Antibody Fv variants against a Pseudovibrio carrier domain-containing protein

Target sequence, possibly one domain of the protein: MTYSQAIRSFICDELTTDVSADEIPEDYDLLASGVLDSLALVRLIAWLGETFSLPINEMDLAPEDFLSVKAIDDFILKHEQKAVA

Starting Fv, numbered sequentially along each chain: VH: EVQLQESGPSLVKPSQTLSLTCSVTGDSVTSVGWSWIRKFPGNKLEYMGYILPNGIAYYHPSLKSRISITRDTSKNQYYLQLNSVTTEDTATYYCARIDLEYWGQGTSVTVSS VL: DIVLTQSPATLSVTPGDSVSLSCRASQSVSDDLHWYQQKSHESPRLLIKYASTLLSGIPSRFSGSGSGTDFTLSINSVETEDFGMYFCQQNYYGYPTFGGGTKLEIK

Predicted starting complex, target first:
Amino acid sequence: MTYSQAIRSFICDELTTDVSADEIPEDYDLLASGVLDSLALVRLIAWLGETFSLPINEMDLAPEDFLSVKAIDDFILKHEQKAVA
Amino acid sequence: EVQLQESGPSLVKPSQTLSLTCSVTGDSVTSVGWSWIRKFPGNKLEYMGYILPNGIAYYHPSLKSRISITRDTSKNQYYLQLNSVTTEDTATYYCARIDLEYWGQGTSVTVSS
Amino acid sequence: DIVLTQSPATLSVTPGDSVSLSCRASQSVSDDLHWYQQKSHESPRLLIKYASTLLSGIPSRFSGSGSGTDFTLSINSVETEDFGMYFCQQNYYGYPTFGGGTKLEIK
Repeated sequence: MTYSQAIRSFICDELTTDVSADEIPEDYDLLASGVLDSLALVRLIAWLGETFSLPINEMDLAPEDFLSVKAIDDFILKHEQKAVA
Repeated sequence: EVQLQESGPSLVKPSQTLSLTCSVTGDSVTSVGWSWIRKFPGNKLEYMGYILPNGIAYYHPSLKSRISITRDTSKNQYYLQLNSVTTEDTATYYCARIDLEYWGQGTSVTVSS
Repeated sequence: DIVLTQSPATLSVTPGDSVSLSCRASQSVSDDLHWYQQKSHESPRLLIKYASTLLSGIPSRFSGSGSGTDFTLSINSVETEDFGMYFCQQNYYGYPTFGGGTKLEIK
């Protein structure tokens, strides 16, 4: 995984105060656990678009893309900007 | 295959700015993040910072006041600037992809009068 | 920052010996702990990722174990090309950090 430290830092430092980094290993289900509720998910998607220069408004987004730190990292690497403008 | 190569001066005087270039082939400086790491005499490794695909850099707090990481997408290069160096900045400097799987060969920099 | 403490600092062995190198983290890093080898005048080489996953091309005499805070790199029957520095590194939270290293040297 390439961005796991940045993803965990955002979740734990910006999205929630109730979960520490040592409680969310890479495969931990963020949606089923309630770590990412609907508002947190919207904020995460916005942060991904801004931070990694992803065209999120033009992408097919599915809940499974955000189930875990591993899924989010895979999403970034799969959809990172291809051509440089 | 991804390859990285550091370049820059091997000797810098105290109080000056250390400037290093990393040339990347086999990958893009805009597709993933890229890092700078240094190894001091005595084998201590220090992660210095990284630059993300949006061009924003993040720096270790101990260096934040003196460090700048930038890139030139047309040359597929990224850069380290370290201001106000002292002899304690003498180290081997490495560029590396953010996953730390691909490293340059390293460049030895001595800070001395 | 997450502090990684490696022990011992130096390990002197004869080829054919089996050894274990320790890395202890100041807080849990789950399995996001990686092992590098660095020989003289070379850049670090990734050996093991995620505590126990050998990279392709790394000899099977290398293995890793552990989770959370306590990690071990094992070398079964050390060969002459194995001498050098070994570092653990975490990428779990905050900034990546490295251990102080273990020097594996010939006795």

All structures and changes in binding described here were computed, not measured.

1. Predicted affinity after VH G33E fell sharply relative to the starting design, the current lead. VH G33, in CDR-H1, had hydrogen bonded to target Y3 through its backbone, whereas the glutamate variant could not be placed reliably on the target. Such a close backbone approach probably left little room for a side chain.

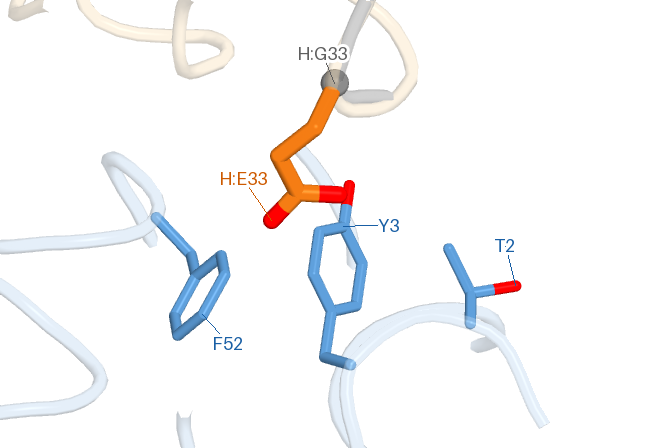
VH G33E laid onto the earlier pose near target T2, Y3 and F52, with the old side chain gray, the new one orange and target residues blue. These views use one predicted model apiece and draw its polar contacts as dashes; the description keeps to bonds found in a majority of the models.

2. After VH G33P, the binder showed a predicted loss in affinity against the current lead. Its pose was again uncertain. Proline adds a ring and restricts the backbone, either of which could have disturbed the hydrogen bond to target Y3.

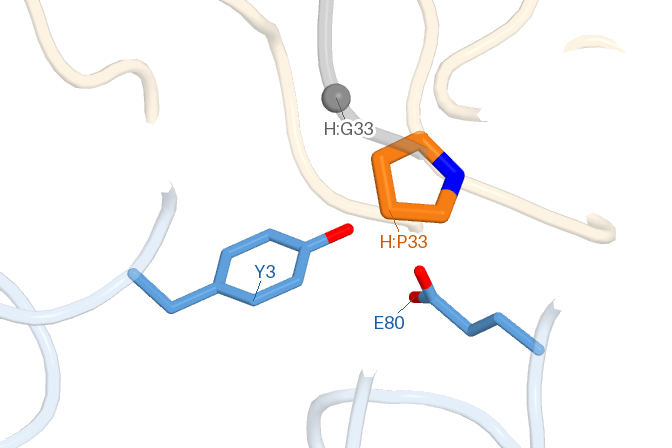
VH G33P with target Y3 and E80.

3. The next variant was VL N91S + Y92K + Y93K, and the predicted outcome was a loss of affinity. In the lead, this stretch of CDR-L3 had touched target S4, Q5, R8, S9, D13, A21 and D22, with hydrogen bonds from all three positions. No dependable pose emerged for the variant. Replacing two aromatic rings with positive charges near target R8 may have hurt, but the edits were not separated.

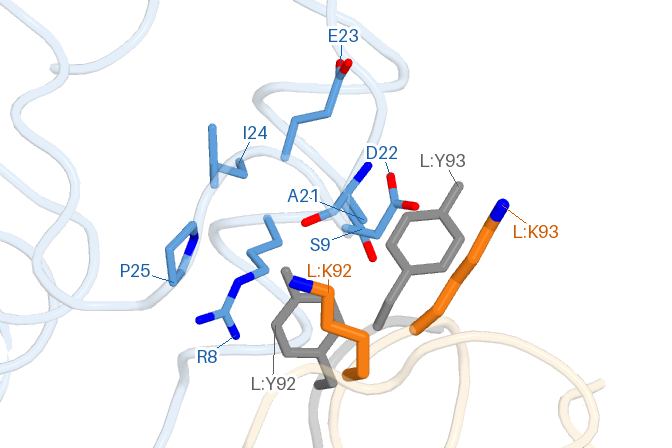
VL Y92K and Y93K laid onto the earlier pose, with target R8, S9 and A21 through P25.

4. Carrying VH S31G, the binder was predicted to bind like the current lead. The CDR-H1 serine had only grazed target E80, and the glycine grazed E80 and V84. The hydroxyl seemed to contribute little in this pose, and the edit was not kept.

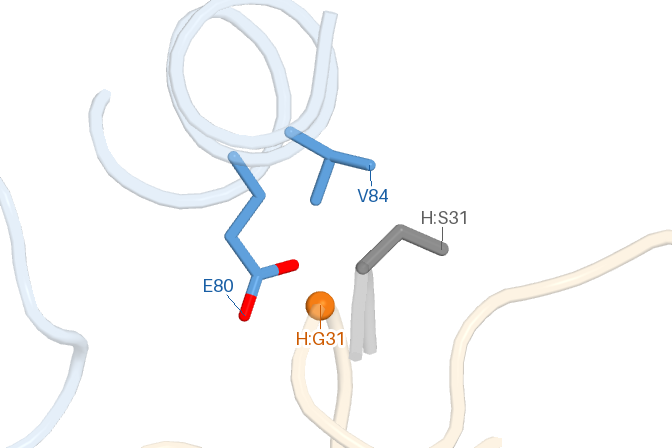
VH S31G with target E80 and V84.

5. With VH P53N, the target was predicted to find the binder a tighter partner. The CDR-H2 proline had rested against target F52. Asparagine preserved that contact and added a hydrogen bond to target E80, whose carboxylate suits an amide donor. Elsewhere, VL S30 gained a hydrogen bond to target E26, and VL N91 one to the backbone of target T2. These additions plausibly accounted for the gain, and the variant became the current lead.

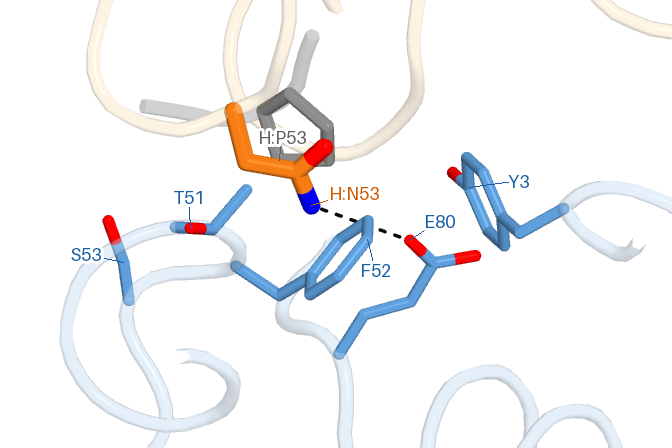
VH P53N with target Y3, T51, F52, S53 and E80.

6. Predicted affinity following VH I98W decreased greatly from that of the current lead. The CDR-H3 isoleucine had lain against target Y3, and with tryptophan the complex could not be modelled with confidence. The indole was probably too bulky for the space beside the tyrosine.

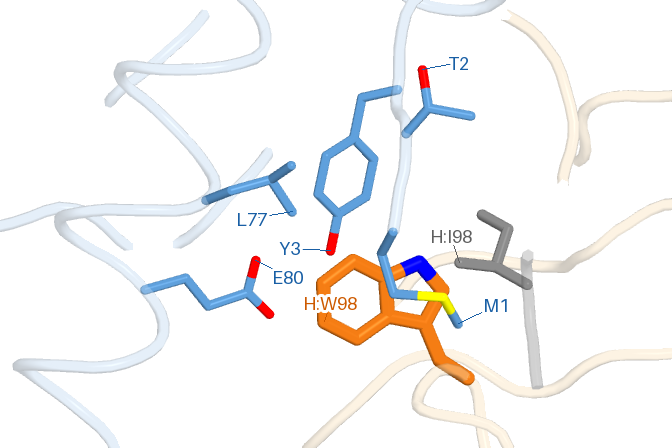
VH I98W with target M1, T2, Y3, L77 and E80.

7. After VL S28D + Y50K + Y92W, the binder was expected to lose affinity relative to the current lead. VL D28, in CDR-L1, gave up the serine's faint contact with target D22. In CDR-L2, VL Y50 had touched and hydrogen bonded to target M1, while the lysine sat near the like charge of target K70. VL W92 met target E26 and K70 in place of R8, A21, D22 and I24.

The pose moved, making new contacts at target A6 but breaking the hydrogen bonds from VH G33 to target Y3 and VH N53 to target E80. Repulsion and these losses may have contributed, though no single edit could be blamed.

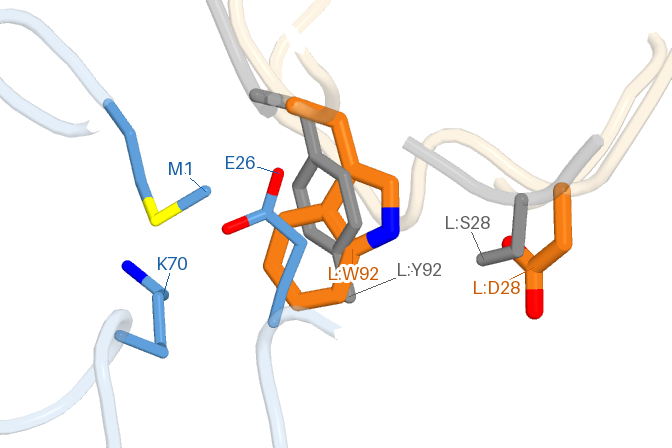
VL Y92W and S28D, with the old binder laid onto the new pose, near target M1, E26 and K70.

8. For VL D32N, the predicted outcome was a loss of affinity against the current lead. This CDR-L1 aspartate had formed a hydrogen bond with target S4 and a salt bridge with target R8. The variant had no trustworthy pose. Asparagine is similar in size but neutral, which suggested that the charge mattered in this arrangement.

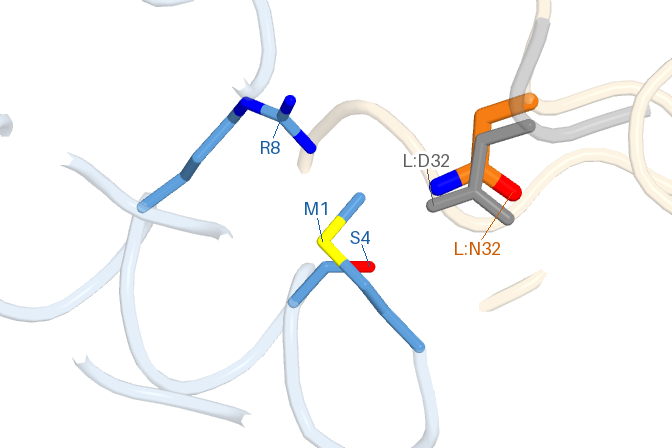
VL D32N laid onto the earlier pose, with target M1, S4 and R8.

9. Carrying VH G33A, the binder was predicted to bind far worse than the current lead. Alanine adds only a methyl group where the glycine backbone had bonded to target Y3, yet the model found no reliable placement. This pointed to a very tight fit, or to a backbone conformation that favors glycine.

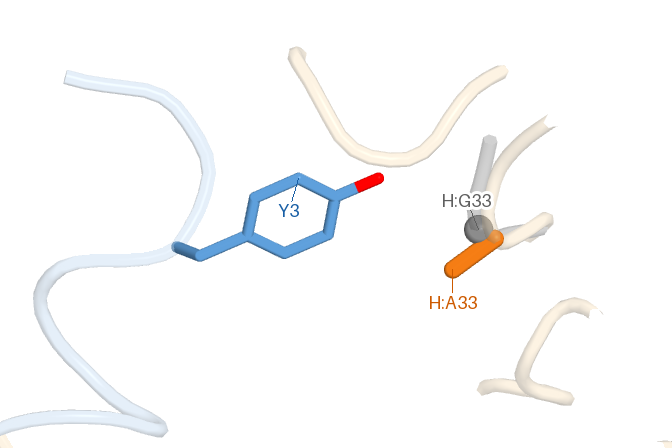
VH G33A with target Y3.

10. With VH G33R, the binder was modelled as a much looser partner than the current lead. Its pose was unresolved, so the backbone bond to target Y3 could not be confirmed. Positive, negative and neutral replacements had now all scored below glycine, making shape a likelier cause than charge.

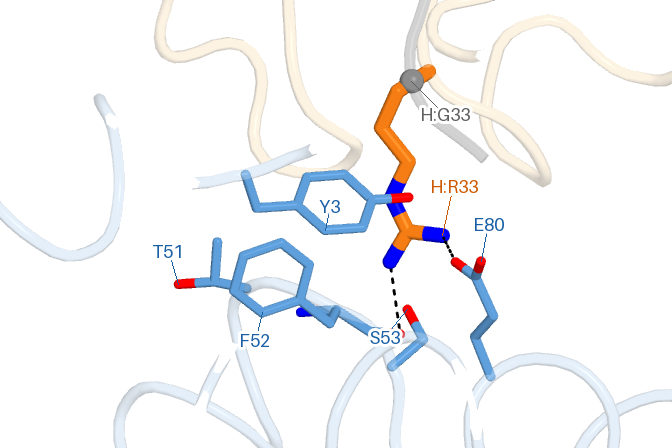
VH G33R with target Y3, T51, F52, S53 and E80.

11. Predicted affinity following VL Y93E stayed about level with the current lead. The CDR-L3 tyrosine had lain across target R8, S9, D13 and A21 and hydrogen bonded to D13. In a shifted pose, the glutamate touched target E26 instead. VH G33 lost its bond to target Y3 and VH N53 lost target F52 and E80, while VH V2 and D27 reached target A83. The new contacts may have offset the old ones, and the lead was unchanged.

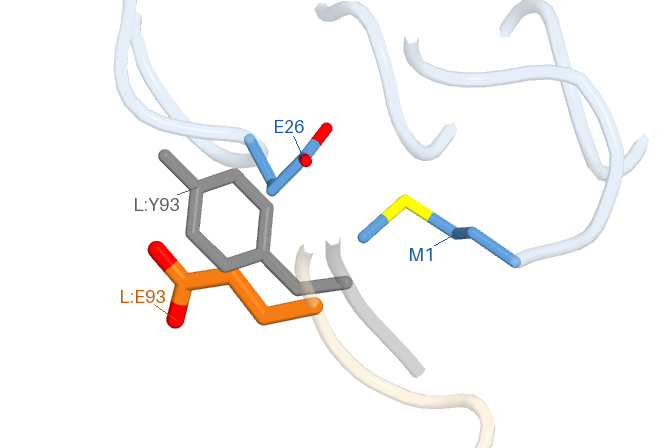
VL Y93E, with the old binder laid onto the new pose, near target M1 and E26.

12. After VL Y93R, the binder showed lower predicted affinity than the current lead. The tyrosine's contacts gave way to an arginine close to target R8. The pose shifted here too, adding contacts at target A6 while losing the VH bonds to target Y3 and E80. Since glutamate had been tolerated, repulsion between the arginines was a likelier explanation than loss of the ring alone.

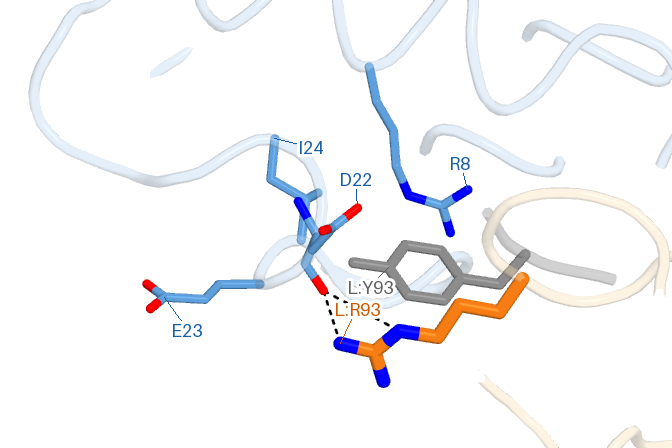
VL Y93R, with the old binder laid onto the new pose, near target R8, D22, E23 and I24.

13. VH S28L + G33H + Y58Q gave a large predicted loss of affinity against the current lead. VH S28, in CDR-H1, had made no lasting contact, and VH Y58, in CDR-H2, had only brushed target T51. No convincing pose was found. The earlier variants made the histidine, at the backbone contact with target Y3, the main suspect, although it was not tested alone.

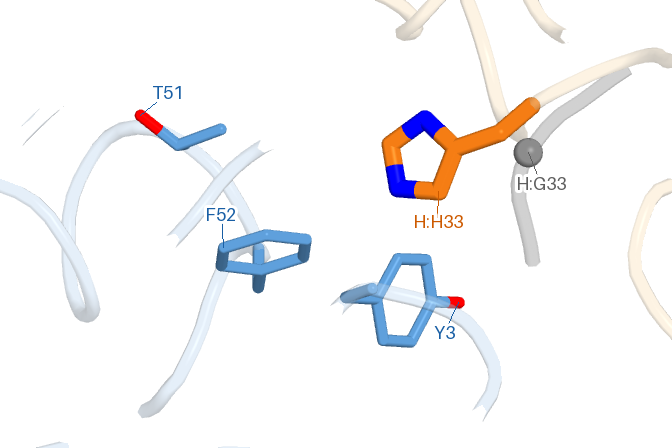
VH G33H with target Y3, T51 and F52.

14. Carrying VL Y50F, the binder was predicted to bind better than the current lead. Phenylalanine kept the CDR-L2 ring against target M1 but lost the tyrosine's hydrogen bond to that residue's backbone. A nonpolar ring suits methionine, and the hydroxyl may have cost more to desolvate than its bond repaid, but the contacts alone did not explain the gain. This variant, which retained VH N53, became the current lead.

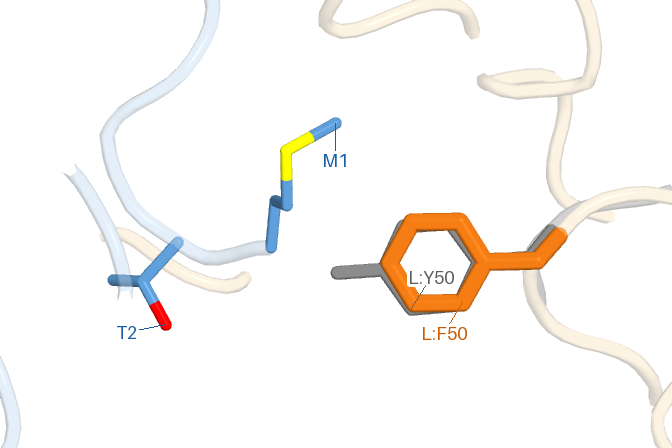
VL Y50F with target M1 and T2.

15. With VH N53P + VH I98V + VL G94A, the binder was predicted to be a far tighter partner than the current lead. Restoring VH P53 kept the contact with target F52 and removed the hydrogen bond to target E80. The smaller VH V98 touched target T2 as well as Y3. In CDR-L3, VL G94 had bonded through its backbone to target S9, whereas the alanine made a backbone-to-backbone hydrogen bond with target Q5.

The pose shifted, bringing hydrogen bonds from VH D27 and S31 to the backbone of target A83 and Q81, respectively. VH N54 lost its bond to target E50 and VL S30 its bond to target E26, while VL D31 moved away from the like charge of E26. The new seating probably underlay the gain, which could not be assigned to one edit. All three were carried forward in the new lead.

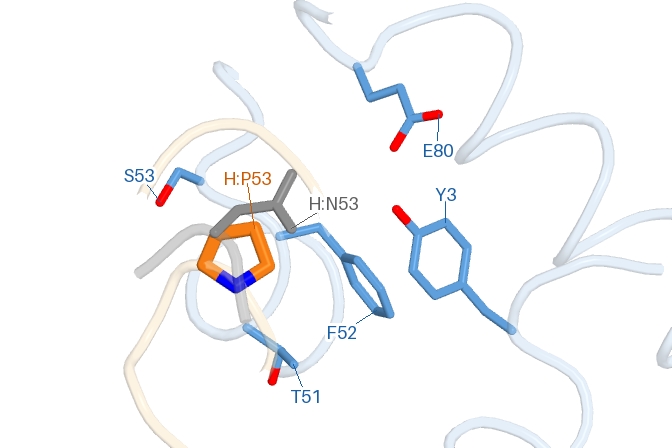
VH N53P with target Y3, T51, F52, S53 and E80.

16. Predicted affinity following VL A94V was roughly maintained relative to the current lead. Valine preserved the backbone bond with target Q5 and added side-chain contacts with target Q5, R8 and D22. A larger nonpolar group apparently gained little among these polar residues, and alanine stayed.

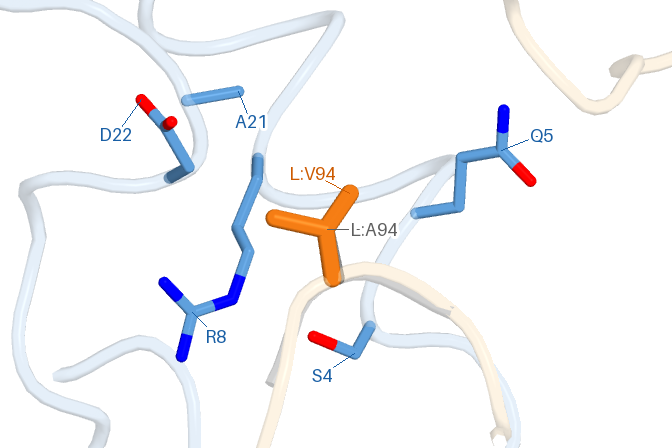
VL A94V with target S4, Q5, R8, A21 and D22.

17. After VL P96A, the binder showed predicted parity with the current lead. Neither residue at this CDR-L3 position made a persistent contact. VL A94 and Y95 gained contacts with target D22 and Q5, while VH Y47, VH Y58 and VL N91 lost interactions with target Q5, S9 and M1, respectively. These indirect changes seemed to cancel, and proline was retained.

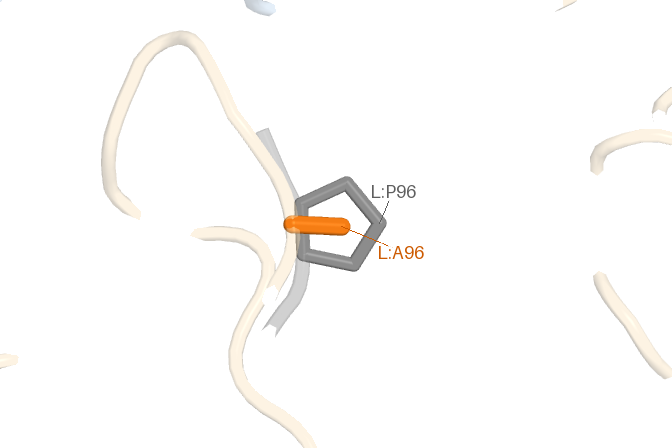
VL P96A, with no target residue close enough to be drawn.

18. For VH Y50D, the predicted outcome was a loss of affinity against the current lead. This CDR-H2 tyrosine had nestled against target Y3, Q5 and A6 and hydrogen bonded to the A6 backbone. Aspartate held no stable contact, presumably being too short and polar to replace the ring.

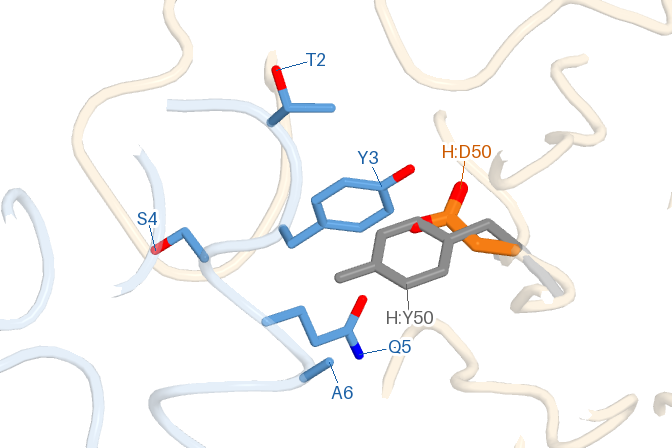
VH Y50D with target T2, Y3, S4, Q5 and A6.

The best design overall was variant 15, with a confidently modelled interface and far better predicted binding than the start. With VH P53 restored, its net edits were VH I98V + VL Y50F + VL G94A.

Final sequence: VH: EVQLQESGPSLVKPSQTLSLTCSVTGDSVTSVGWSWIRKFPGNKLEYMGYILPNGIAYYHPSLKSRISITRDTSKNQYYLQLNSVTTEDTATYYCARVDLEYWGQGTSVTVSS VL: DIVLTQSPATLSVTPGDSVSLSCRASQSVSDDLHWYQQKSHESPRLLIKFASTLLSGIPSRFSGSGSGTDFTLSINSVETEDFGMYFCQQNYYAYPTFGGGTKLEIK

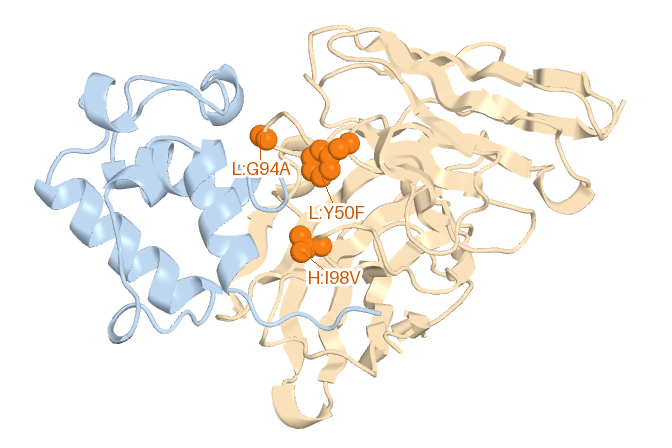
The whole final complex, with the target pale blue, the binder pale orange and side chains that differ from the start as orange spheres.

The predictions favored a binder fitted closely around the target's N-terminal residues. At target Y3, they favored glycine at VH 33, tyrosine at VH 50 and a modest aliphatic side chain at VH 98. VH L52, P53 and N54 covered target T51 and F52, with either proline or asparagine workable at VH 53 depending on context. Target Q5 took hydrogen bonds from VH Y47, VH Y59 and VL 94, where alanine and valine did about equally well. The target's C-terminal loop was held by VH D27, S31, V32 and R97, and by a salt bridge from VH D99 to target K82, although most of these positions were never varied.

In the earlier pose, the predictions preferred phenylalanine at VL 50 beside target M1, and aspartate at VL 32 opposite target R8, a salt bridge absent from the final model. They argued against replacing VH G33, putting a bulky ring at VH 98, trading VH Y50 for a short acid, or placing positive charge in CDR-L3 near target R8.